Interviewer: The target is a bacterial protein annotated as DNA polymerase subunit beta, possibly one domain of it: MNRHAIEKLLAAHRAELGALGVRALSVFGSVARNEAGPQSDVDLLVEFEGTADFDRYMDLKFYLEDLLGRRVDLVTRGALRPRLQQIVEREAVRVA

The starting nanobody, numbered sequentially rather than by an antibody scheme, is: EVQLVESGGGLVQAGGSLRLSCVASGIIVEDYLMAWYRQPPGNERDWVATINSRSIFYADSVKGRFTVSRDNAKNTLYLQMNSLEPEDTATYYCWDVWNDIWGQGTLVTVSS

Modelled complex:
């Protein structure tokens, strides 16, 4: 799985991401490191316009899983635990 | 190795229809995340449609006019283009998203 490919695809779907309330979307984990296998989950960090709520989170998660054909581990910035925060700061790449 | 070969492009008058094909080898089209893109002359590649095992997504500019389908026996992805407009003139590419493999493209010219 190629980080540049996911960047290109998500850019193509930016209008729908915006309609779902996304201000920024970043990839981290194995996809960001270009180490993802064919069946790897996709780790994404999202920042929503305004307040994040469960319905917006789940709508986005389902949309991304449907689009990518893979499980998506979707994390909001406010839910970053210290260990995950360090990983994100080290390797996250803005994709939308 | 993955290879994608587009065909079916040509010259067509506005209002007409055309069906493009993308024949794949090295992957099973049914199981993969695939896309159609197009590059108008002198412009960037624009997204047209995305298809995976469950769903098909279309750009707003082509919704209702273009339809993606596949023939799993032939391992082929299709783009049926109806009600063509001069703005649809472009080189059309199929894309294997996860492997980041593009076809060579097929030219569609829509004349007024």
């Amino acid at each position: 799985m190629n980080r540049h490919a996911i960047e290109k695809l998500l850019a193509a779907h930016r209008a729908e991401l915006g309609a779902l309330g996304v201000r920024a979307l970043s990839v981290f984990g194995s996809v960001a490191r270009n180490e993802a296998g064919p069946q790897s989950d996709v780790d994404l960090l999202v920042e929503f316009e305004g307040t994040a709520d469960f319905d917006r989170y789940m709508d986005l998660k389902f949309y991304l899983e449907d689009l990518l054909g893979r499980r998506v581990d979707l994390v909001t910035r406010g839910a970053l635990r210290p260990r995950l925060q360090q990983i994100v700061e080290r390797e996250a790449v803005r994709v939308a | 190795e993955v290879q994608l070969v587009e065909s079916g492009g040509g010259l067509v008058q506005a209002g007409g229809s055309l069906r493009l094909s993308c024949v794949a080898s090295g992957i099973i089209v049914e199981d993969y995340l695939m896309a159609w893109y197009r590059q108008p002359p002198g412009n960037e590649r624009d997204w047209v449609a995305t298809i995976n095992s469950r769903s098909i997504f279309y750009a707003d500019s082509v919704k209702g006019r273009f339809t993606v389908s596949r023939d799993n026996a032939k391992n082929t992805l299709y783009l049926q283009m109806n009600s063509l407009e001069p703005e649809d003139t472009a080189t059309y590419y199929c894309w294997d998203v996860w492997n980041d493999i593009w076809g060579q493209g097929t030219l569609v010219t829509v004349s007024s």

Designer: Nothing here is measured; the structures and all effects on binding are a model's predictions.

Interviewer: What does Asp100Thr, in the nanobody's CDR3, do?

Designer: The predicted effect is strongly negative. Asp100 hydrogen-bonds to the target's Asn2 and rests against its Asn2 and Ala5. With threonine, the model cannot place the nanobody reliably, so there are no new contacts to read. The carboxylate may suit this spot near the target's N-terminus better than a branched, neutral side chain.

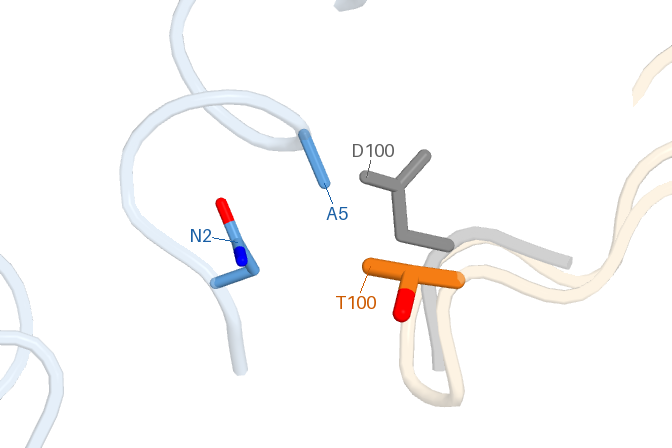
Asp100Thr, with the old side chain in gray, the new one in orange, and the target's Asn2 and Ala5 in blue. The close-ups each come from a single predicted structure, whose polar contacts are dashed; only those that persist from model to model count as bonds in the text.

Interviewer: And Asp100Leu, at the same position?

Designer: Predicted affinity is lower than for the starting design, which remains the incumbent. The pose is again uncertain. Leucine resembles aspartate in shape, but its side chain cannot hydrogen-bond to the target's Asn2, which suggests that shape alone is not enough.

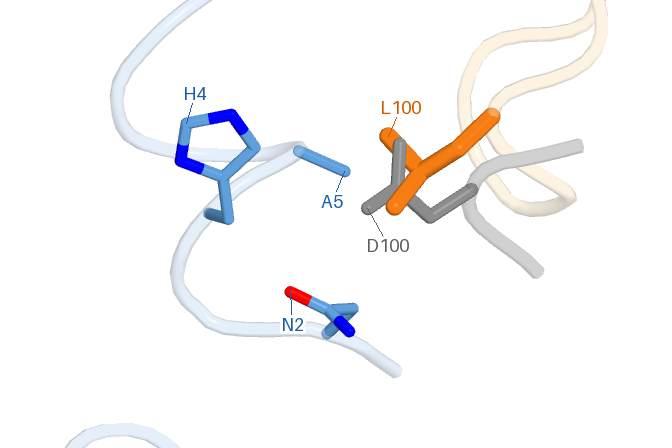
Asp100Leu beside the target's Asn2, His4 and Ala5.

Interviewer: How does Trp98Asn, also in CDR3, fare?

Designer: This mutant is predicted to bind more tightly and becomes the incumbent. Tryptophan lies against the target's Met1, Leu68 and Arg70 and hydrogen-bonds to the Leu68 backbone, whereas asparagine only grazes Met1 and Arg70. Elsewhere, the binder's Leu33 gains contact with target Leu9, and its Asp100 gains a hydrogen bond to target His4. Perhaps the bulky ring, for all its contacts, keeps neighboring residues from settling in.

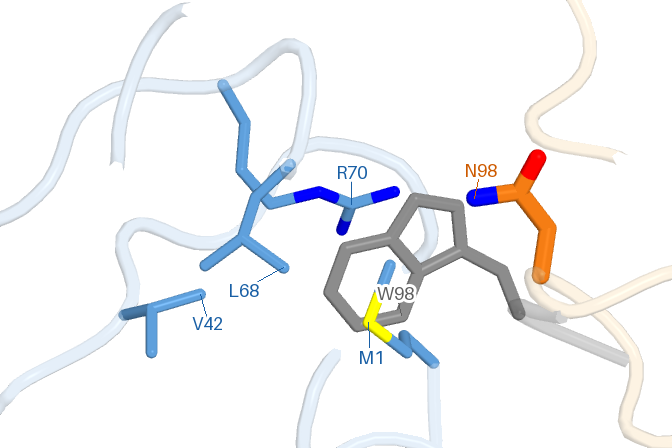
Trp98Asn with the target's Met1, Val42, Leu68 and Arg70.

Interviewer: What about Asn52Ser, in CDR2?

Designer: It is strongly favored by the calculation and joins Trp98Asn in the incumbent. Serine keeps asparagine's hydrogen bond to the backbone of target Asp66. Around it, the binder's Thr50 meets target Leu67, its Ser53 hydrogen-bonds to the backbone of target Gly69, and its Arg54 reaches target Glu65. Hydrogen bonds from binder Ser55 to target Asp66 and from binder Asp100 to target His4 are lost. Making the same bond with a shorter side chain plausibly draws the loop closer.

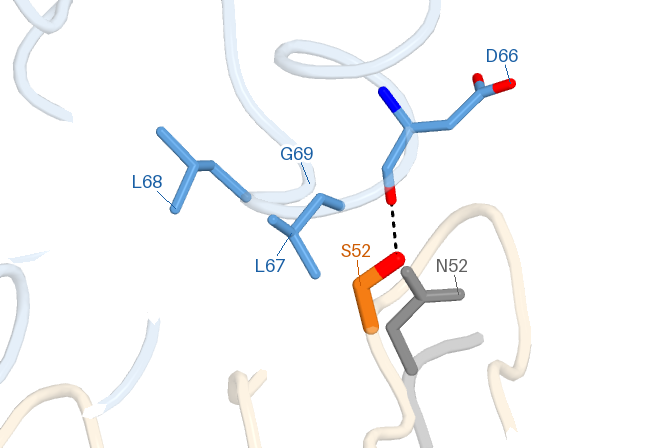
Asn52Ser alongside the target's Asp66, Leu67, Leu68 and Gly69.

Interviewer: What happens with Trp95Met, in CDR3?

Designer: Predicted affinity is much lower. Trp95 covers Ala5, Lys8 and Leu9 on a target helix, and the methionine mutant yields no trustworthy pose. Methionine is hydrophobic too, but a thin, flexible chain probably cannot replace a broad, rigid ring.

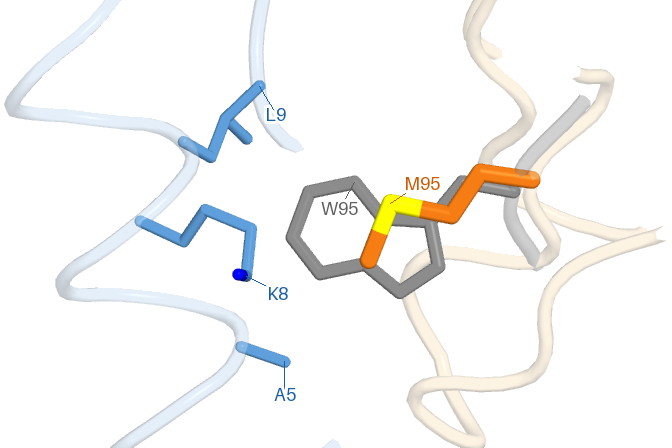
Trp95Met facing the target's Ala5, Lys8 and Leu9.

Interviewer: And Leu33Tyr/Asp100Ser, pairing CDR1 with CDR3?

Designer: The calculation strongly disfavors the pair. In the incumbent, Leu33 sits against the target's Leu9 and Leu68, while Asp100 hydrogen-bonds to target Asn2 and touches target Ala5. The mutant's placement is too uncertain to interpret, and either edit could be responsible.

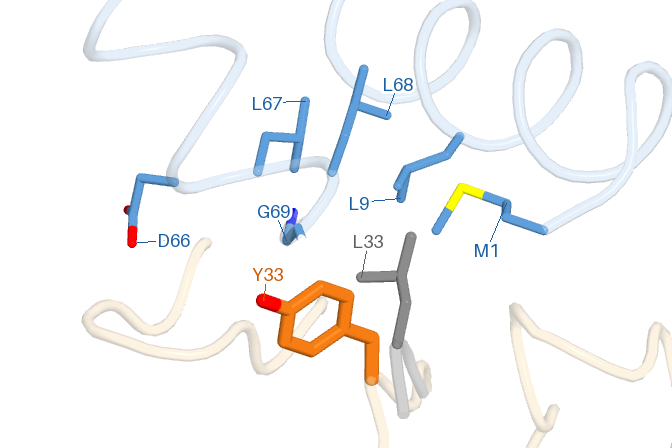
Leu33Tyr among target residues including Met1, Leu9 and Leu68.

Interviewer: What does Leu33Trp/Phe57Tyr, in CDR1 and CDR2, give?

Designer: A large negative predicted effect. Trp33 keeps contact with the target's Leu68, reaches its Gly69 and hydrogen-bonds to its Asp66 backbone, but leaves its Leu9. Tyr57 retains phenylalanine's contacts with target His13, Tyr63 and Leu67 and adds a hydrogen bond to Asp66. Meanwhile the binder's Ser52 and Ser53 lose their bonds to the target backbone, and its Thr50 trades packing with target Leu67 for His13. The added bulk may unseat CDR2, though neither edit can be singled out.

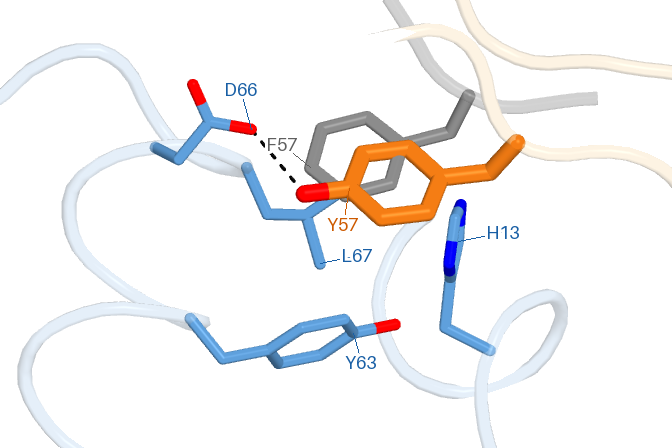
Phe57Tyr with the target's His13, Tyr63, Asp66 and Leu67.

Interviewer: How about Arg54Asp, in CDR2?

Designer: That mutant is predicted to bind much more weakly. Arginine stretches along the target's Glu65, Asp66, Gly69 and Arg70. Aspartate gives up that reach and puts a negative charge near target Asp66, so repulsion is a likely contributor. The binder's Ser55 regains its hydrogen bond to that aspartate, but its Ser53 lets go of target Gly69.

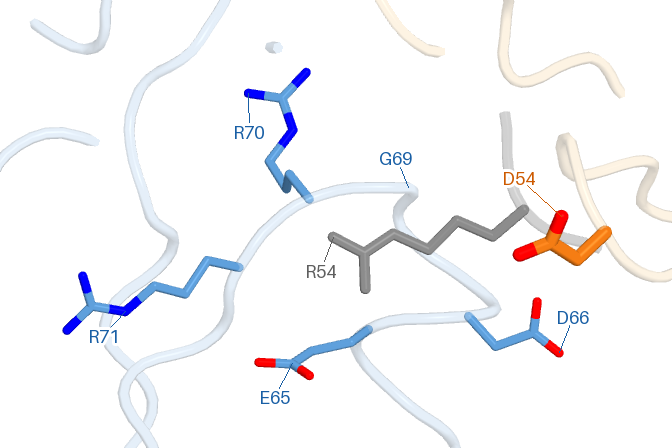
Arg54Asp near the target's Glu65, Asp66, Gly69 and Arg70.

Interviewer: And Arg54Tyr?

Designer: Here too, predicted affinity is far lower. Tyrosine only brushes the target's Asp66. The binder's Ser52 and Ser55 gain hydrogen bonds to that residue, but its Leu33, Thr50 and Ser53 lose their contacts with target Leu9, Leu67 and Gly69, respectively. Tyrosine is neutral, so losing arginine seems costly even without repulsion.

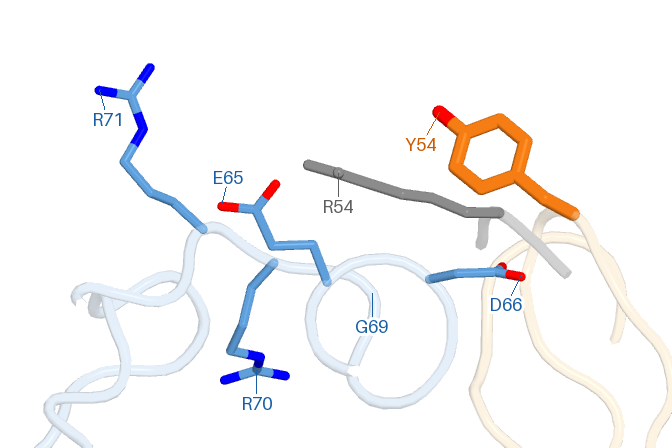
Arg54Tyr near the target's Glu65, Asp66, Gly69 and Arg70.

Interviewer: Back in CDR3, what does Trp95Glu do?

Designer: It is heavily disfavored by the calculation. Glutamate forms a salt bridge with the target's Lys8, as does the binder's Asp100, but the ring's packing across target Ala5, Lys8 and Leu9 is gone. Binder Tyr37 also loses its packing with that lysine, binder Leu33 leaves target Leu68, and binder Asp60 ends up near the like-charged target Glu16. Charge pairing apparently cannot repay the lost nonpolar contact.

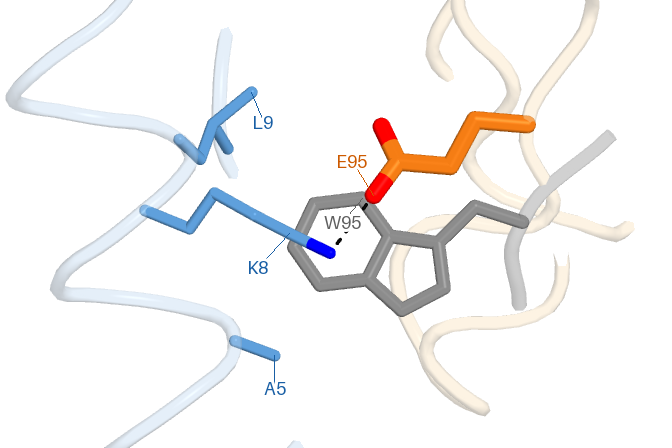
Trp95Glu facing the target's Ala5, Lys8 and Leu9.

Interviewer: What is the prediction for Arg54Phe?

Designer: The predicted effect is strongly negative. Phenylalanine leans on the target's Asp66 but misses Glu65, Gly69 and Arg70, which arginine reaches. The surrounding contacts shift just as they do with tyrosine. Taken together, these replacements suggest that this acidic patch prefers a long, positively charged side chain.

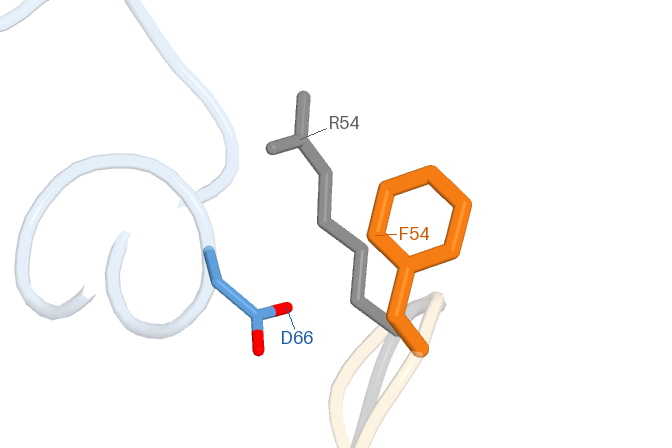
Arg54Phe beside the target's Asp66, with the old binder laid onto the new pose.

Interviewer: And Val97Leu, in CDR3?

Designer: Binding is predicted to be much weaker. Both side chains touch the target's Leu9, so the local contact does not explain it. Elsewhere, binder Leu33 loses that same leucine, and binder Ser53 and Arg54 lose target Gly69. The longer side chain may nudge the nanobody out of position.

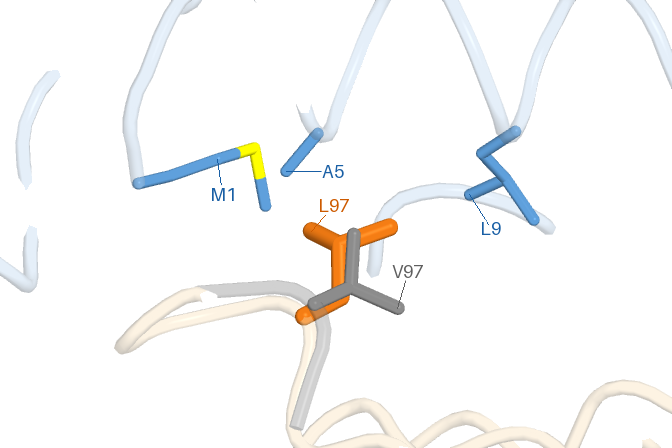
Val97Leu with the target's Met1, Ala5 and Leu9.

Interviewer: How does Leu33Val/Trp95Asp come out?

Designer: Its predicted affinity is lower than the incumbent's. Val33 keeps the target's Leu9 but exchanges its Leu68 for Met1. Asp95 replaces tryptophan's packing with a salt bridge to target Lys8. The binder's Asp100 gains contacts with target His4 and Lys8, while its Tyr37 and Thr50 lose packing. This resembles the trade in Trp95Glu, though the effects of the paired edits cannot be separated.

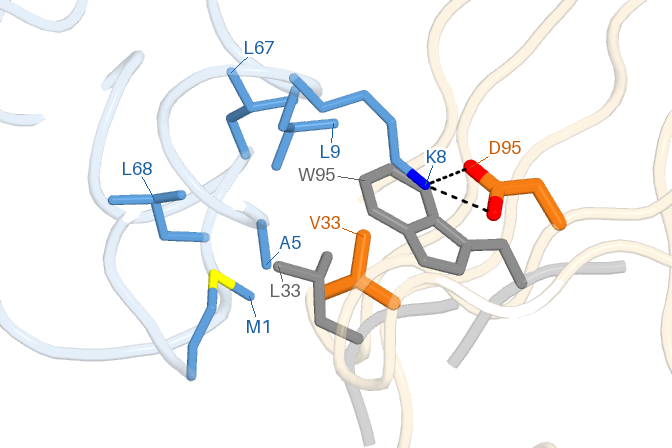
Leu33Val/Trp95Asp with target residues including Met1, Lys8, Leu9 and Leu68.

Interviewer: What about Asp100Tyr?

Designer: The calculation disfavors it by a wide margin. Tyrosine lies against the target's His4 and Ala5 but lacks aspartate's hydrogen bond to its Asn2, and binder Arg54 slips off target Arg70. As with threonine and leucine, the missing carboxylate is a plausible cause.

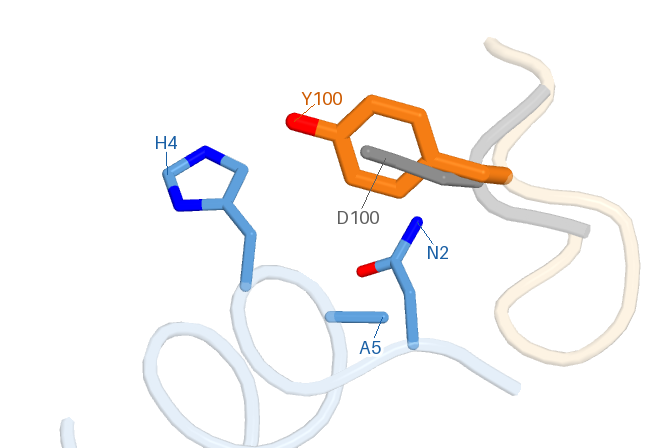
Asp100Tyr beside the target's Asn2, His4 and Ala5.

Interviewer: And Leu33Ile, in CDR1?

Designer: The predicted effect is negative. Isoleucine keeps the target's Leu68 but touches its Met1 instead of Leu9. Binder Ser53 loses its hydrogen bond to target Gly69, and the backbone bond between binder Asn98 and target Met1 also goes. These side chains are equal in size, so the position of the branch probably matters.

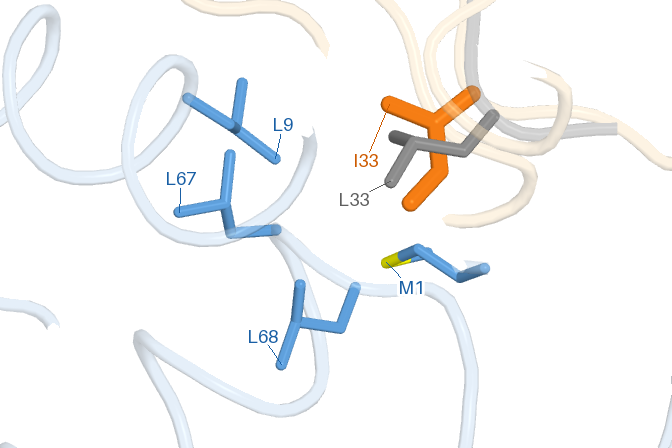
Leu33Ile among the target's Met1, Leu9, Leu67 and Leu68.

Interviewer: What happens with Tyr32Arg/Ser55Ala, in CDR1 and CDR2?

Designer: Predicted affinity is higher, and both edits enter the incumbent. Tyr32 has only a glancing contact with the target's Pro38, and arginine finds no consistent partner. Ser55 rests against target Asp66, which alanine merely skims. These contacts do not explain the gain, and neither edit can take the credit alone.

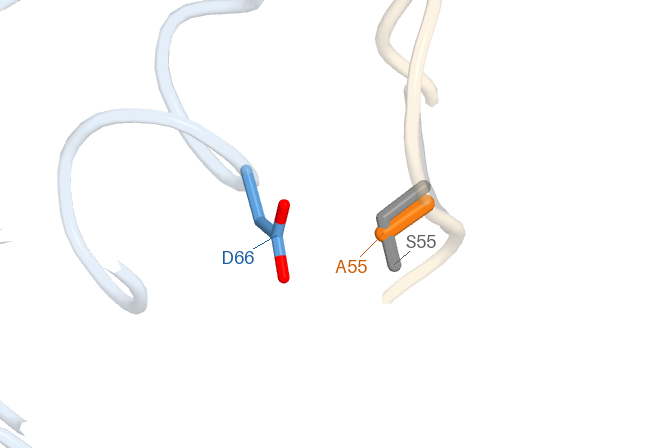
Ser55Ala next to the target's Asp66.

Interviewer: How does Ser52Thr, in CDR2, compare with that?

Designer: It is predicted to bind far more weakly. Threonine preserves the hydrogen bond to the target's Asp66 backbone and adds packing against Asp66 and Leu67, while the binder's Thr50 loses contact with that leucine. Since serine is also favored over asparagine, room here appears limited, even for an extra methyl group.

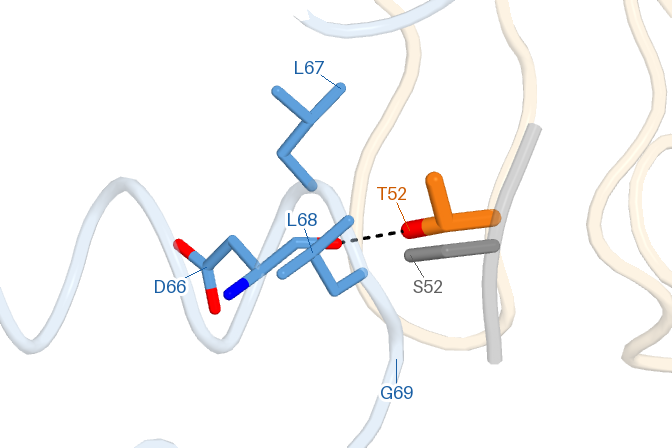
Ser52Thr alongside the target's Asp66, Leu67, Leu68 and Gly69.

Interviewer: And Arg54Tyr/Asp100Met, in CDR2 and CDR3?

Designer: This pair has a strongly negative predicted effect. In the incumbent, Arg54 now forms a salt bridge with the target's Glu65 and lies along its Asp66 and Gly69, while Asp100 simply touches target Ala5. The mutant has no dependable pose, so the loss cannot be apportioned, though Arg54Tyr alone is disfavored in an earlier incumbent.

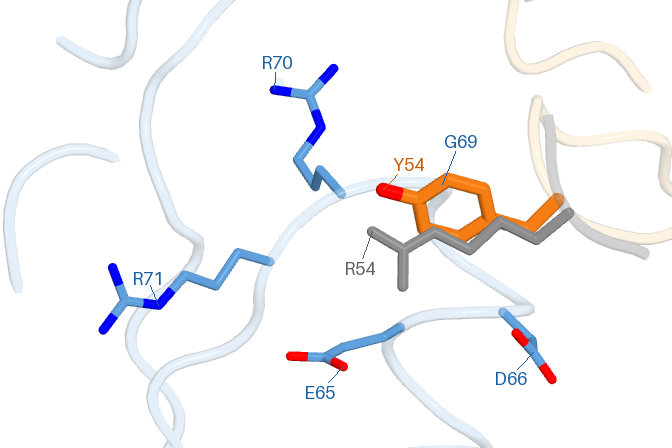
Arg54Tyr with the target's Glu65, Asp66, Gly69, Arg70 and Arg71.

Interviewer: Which design comes out best overall?

Designer: The one carrying Tyr32Arg/Asn52Ser/Ser55Ala/Trp98Asn. It is predicted to bind much more tightly than the starting nanobody, and its interface is modelled with confidence. Its sequence is: EVQLVESGGGLVQAGGSLRLSCVASGIIVEDRLMAWYRQPPGNERDWVATISSRAIFYADSVKGRFTVSRDNAKNTLYLQMNSLEPEDTATYYCWDVNNDIWGQGTLVTVSS

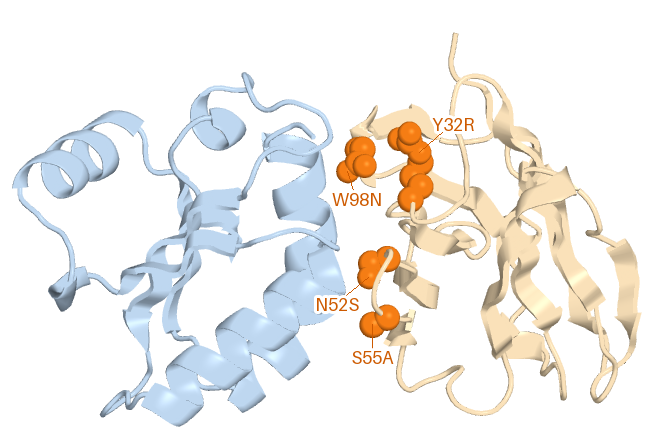
The final complex, with the target in pale blue, the binder in pale orange and the side chains of Tyr32Arg/Asn52Ser/Ser55Ala/Trp98Asn as orange spheres.

Interviewer: So what does this target want from a binder?

Designer: The predictions favor a nonpolar core, with the binder's Trp95 spread over target Ala5, Lys8 and Leu9, and its Leu33 spanning target Leu9 and Leu68. Other binder aromatics surround it: Phe57 against target His13, Tyr63, Asp66 and Leu67, Trp47 against target Ala12 and His13, and Tyr37 and Trp102 against target Lys8. No mutant isolates their contributions.

In CDR2, they favor a small serine at position 52 bonding to the backbone of target Asp66, Ser53 bonding to that of target Gly69, and the long, positive Arg54 pairing with target Glu65. In CDR3, asparagine is preferred to tryptophan at 98, where it ends up hydrogen-bonded to target Arg70 and, backbone to backbone, to target Met1. Aspartate is preferred at binder position 100, although its bond to target Asn2 is absent from the final model and may not be the whole reason.

The predictions argue against trading the binder's Trp95 for a salt bridge, removing its charges at 54 or 100, reshaping its Leu33, or adding bulk at its positions 52 and 97. A new contact at the edited residue often comes with losses nearby, so each edit is best judged across the whole interface.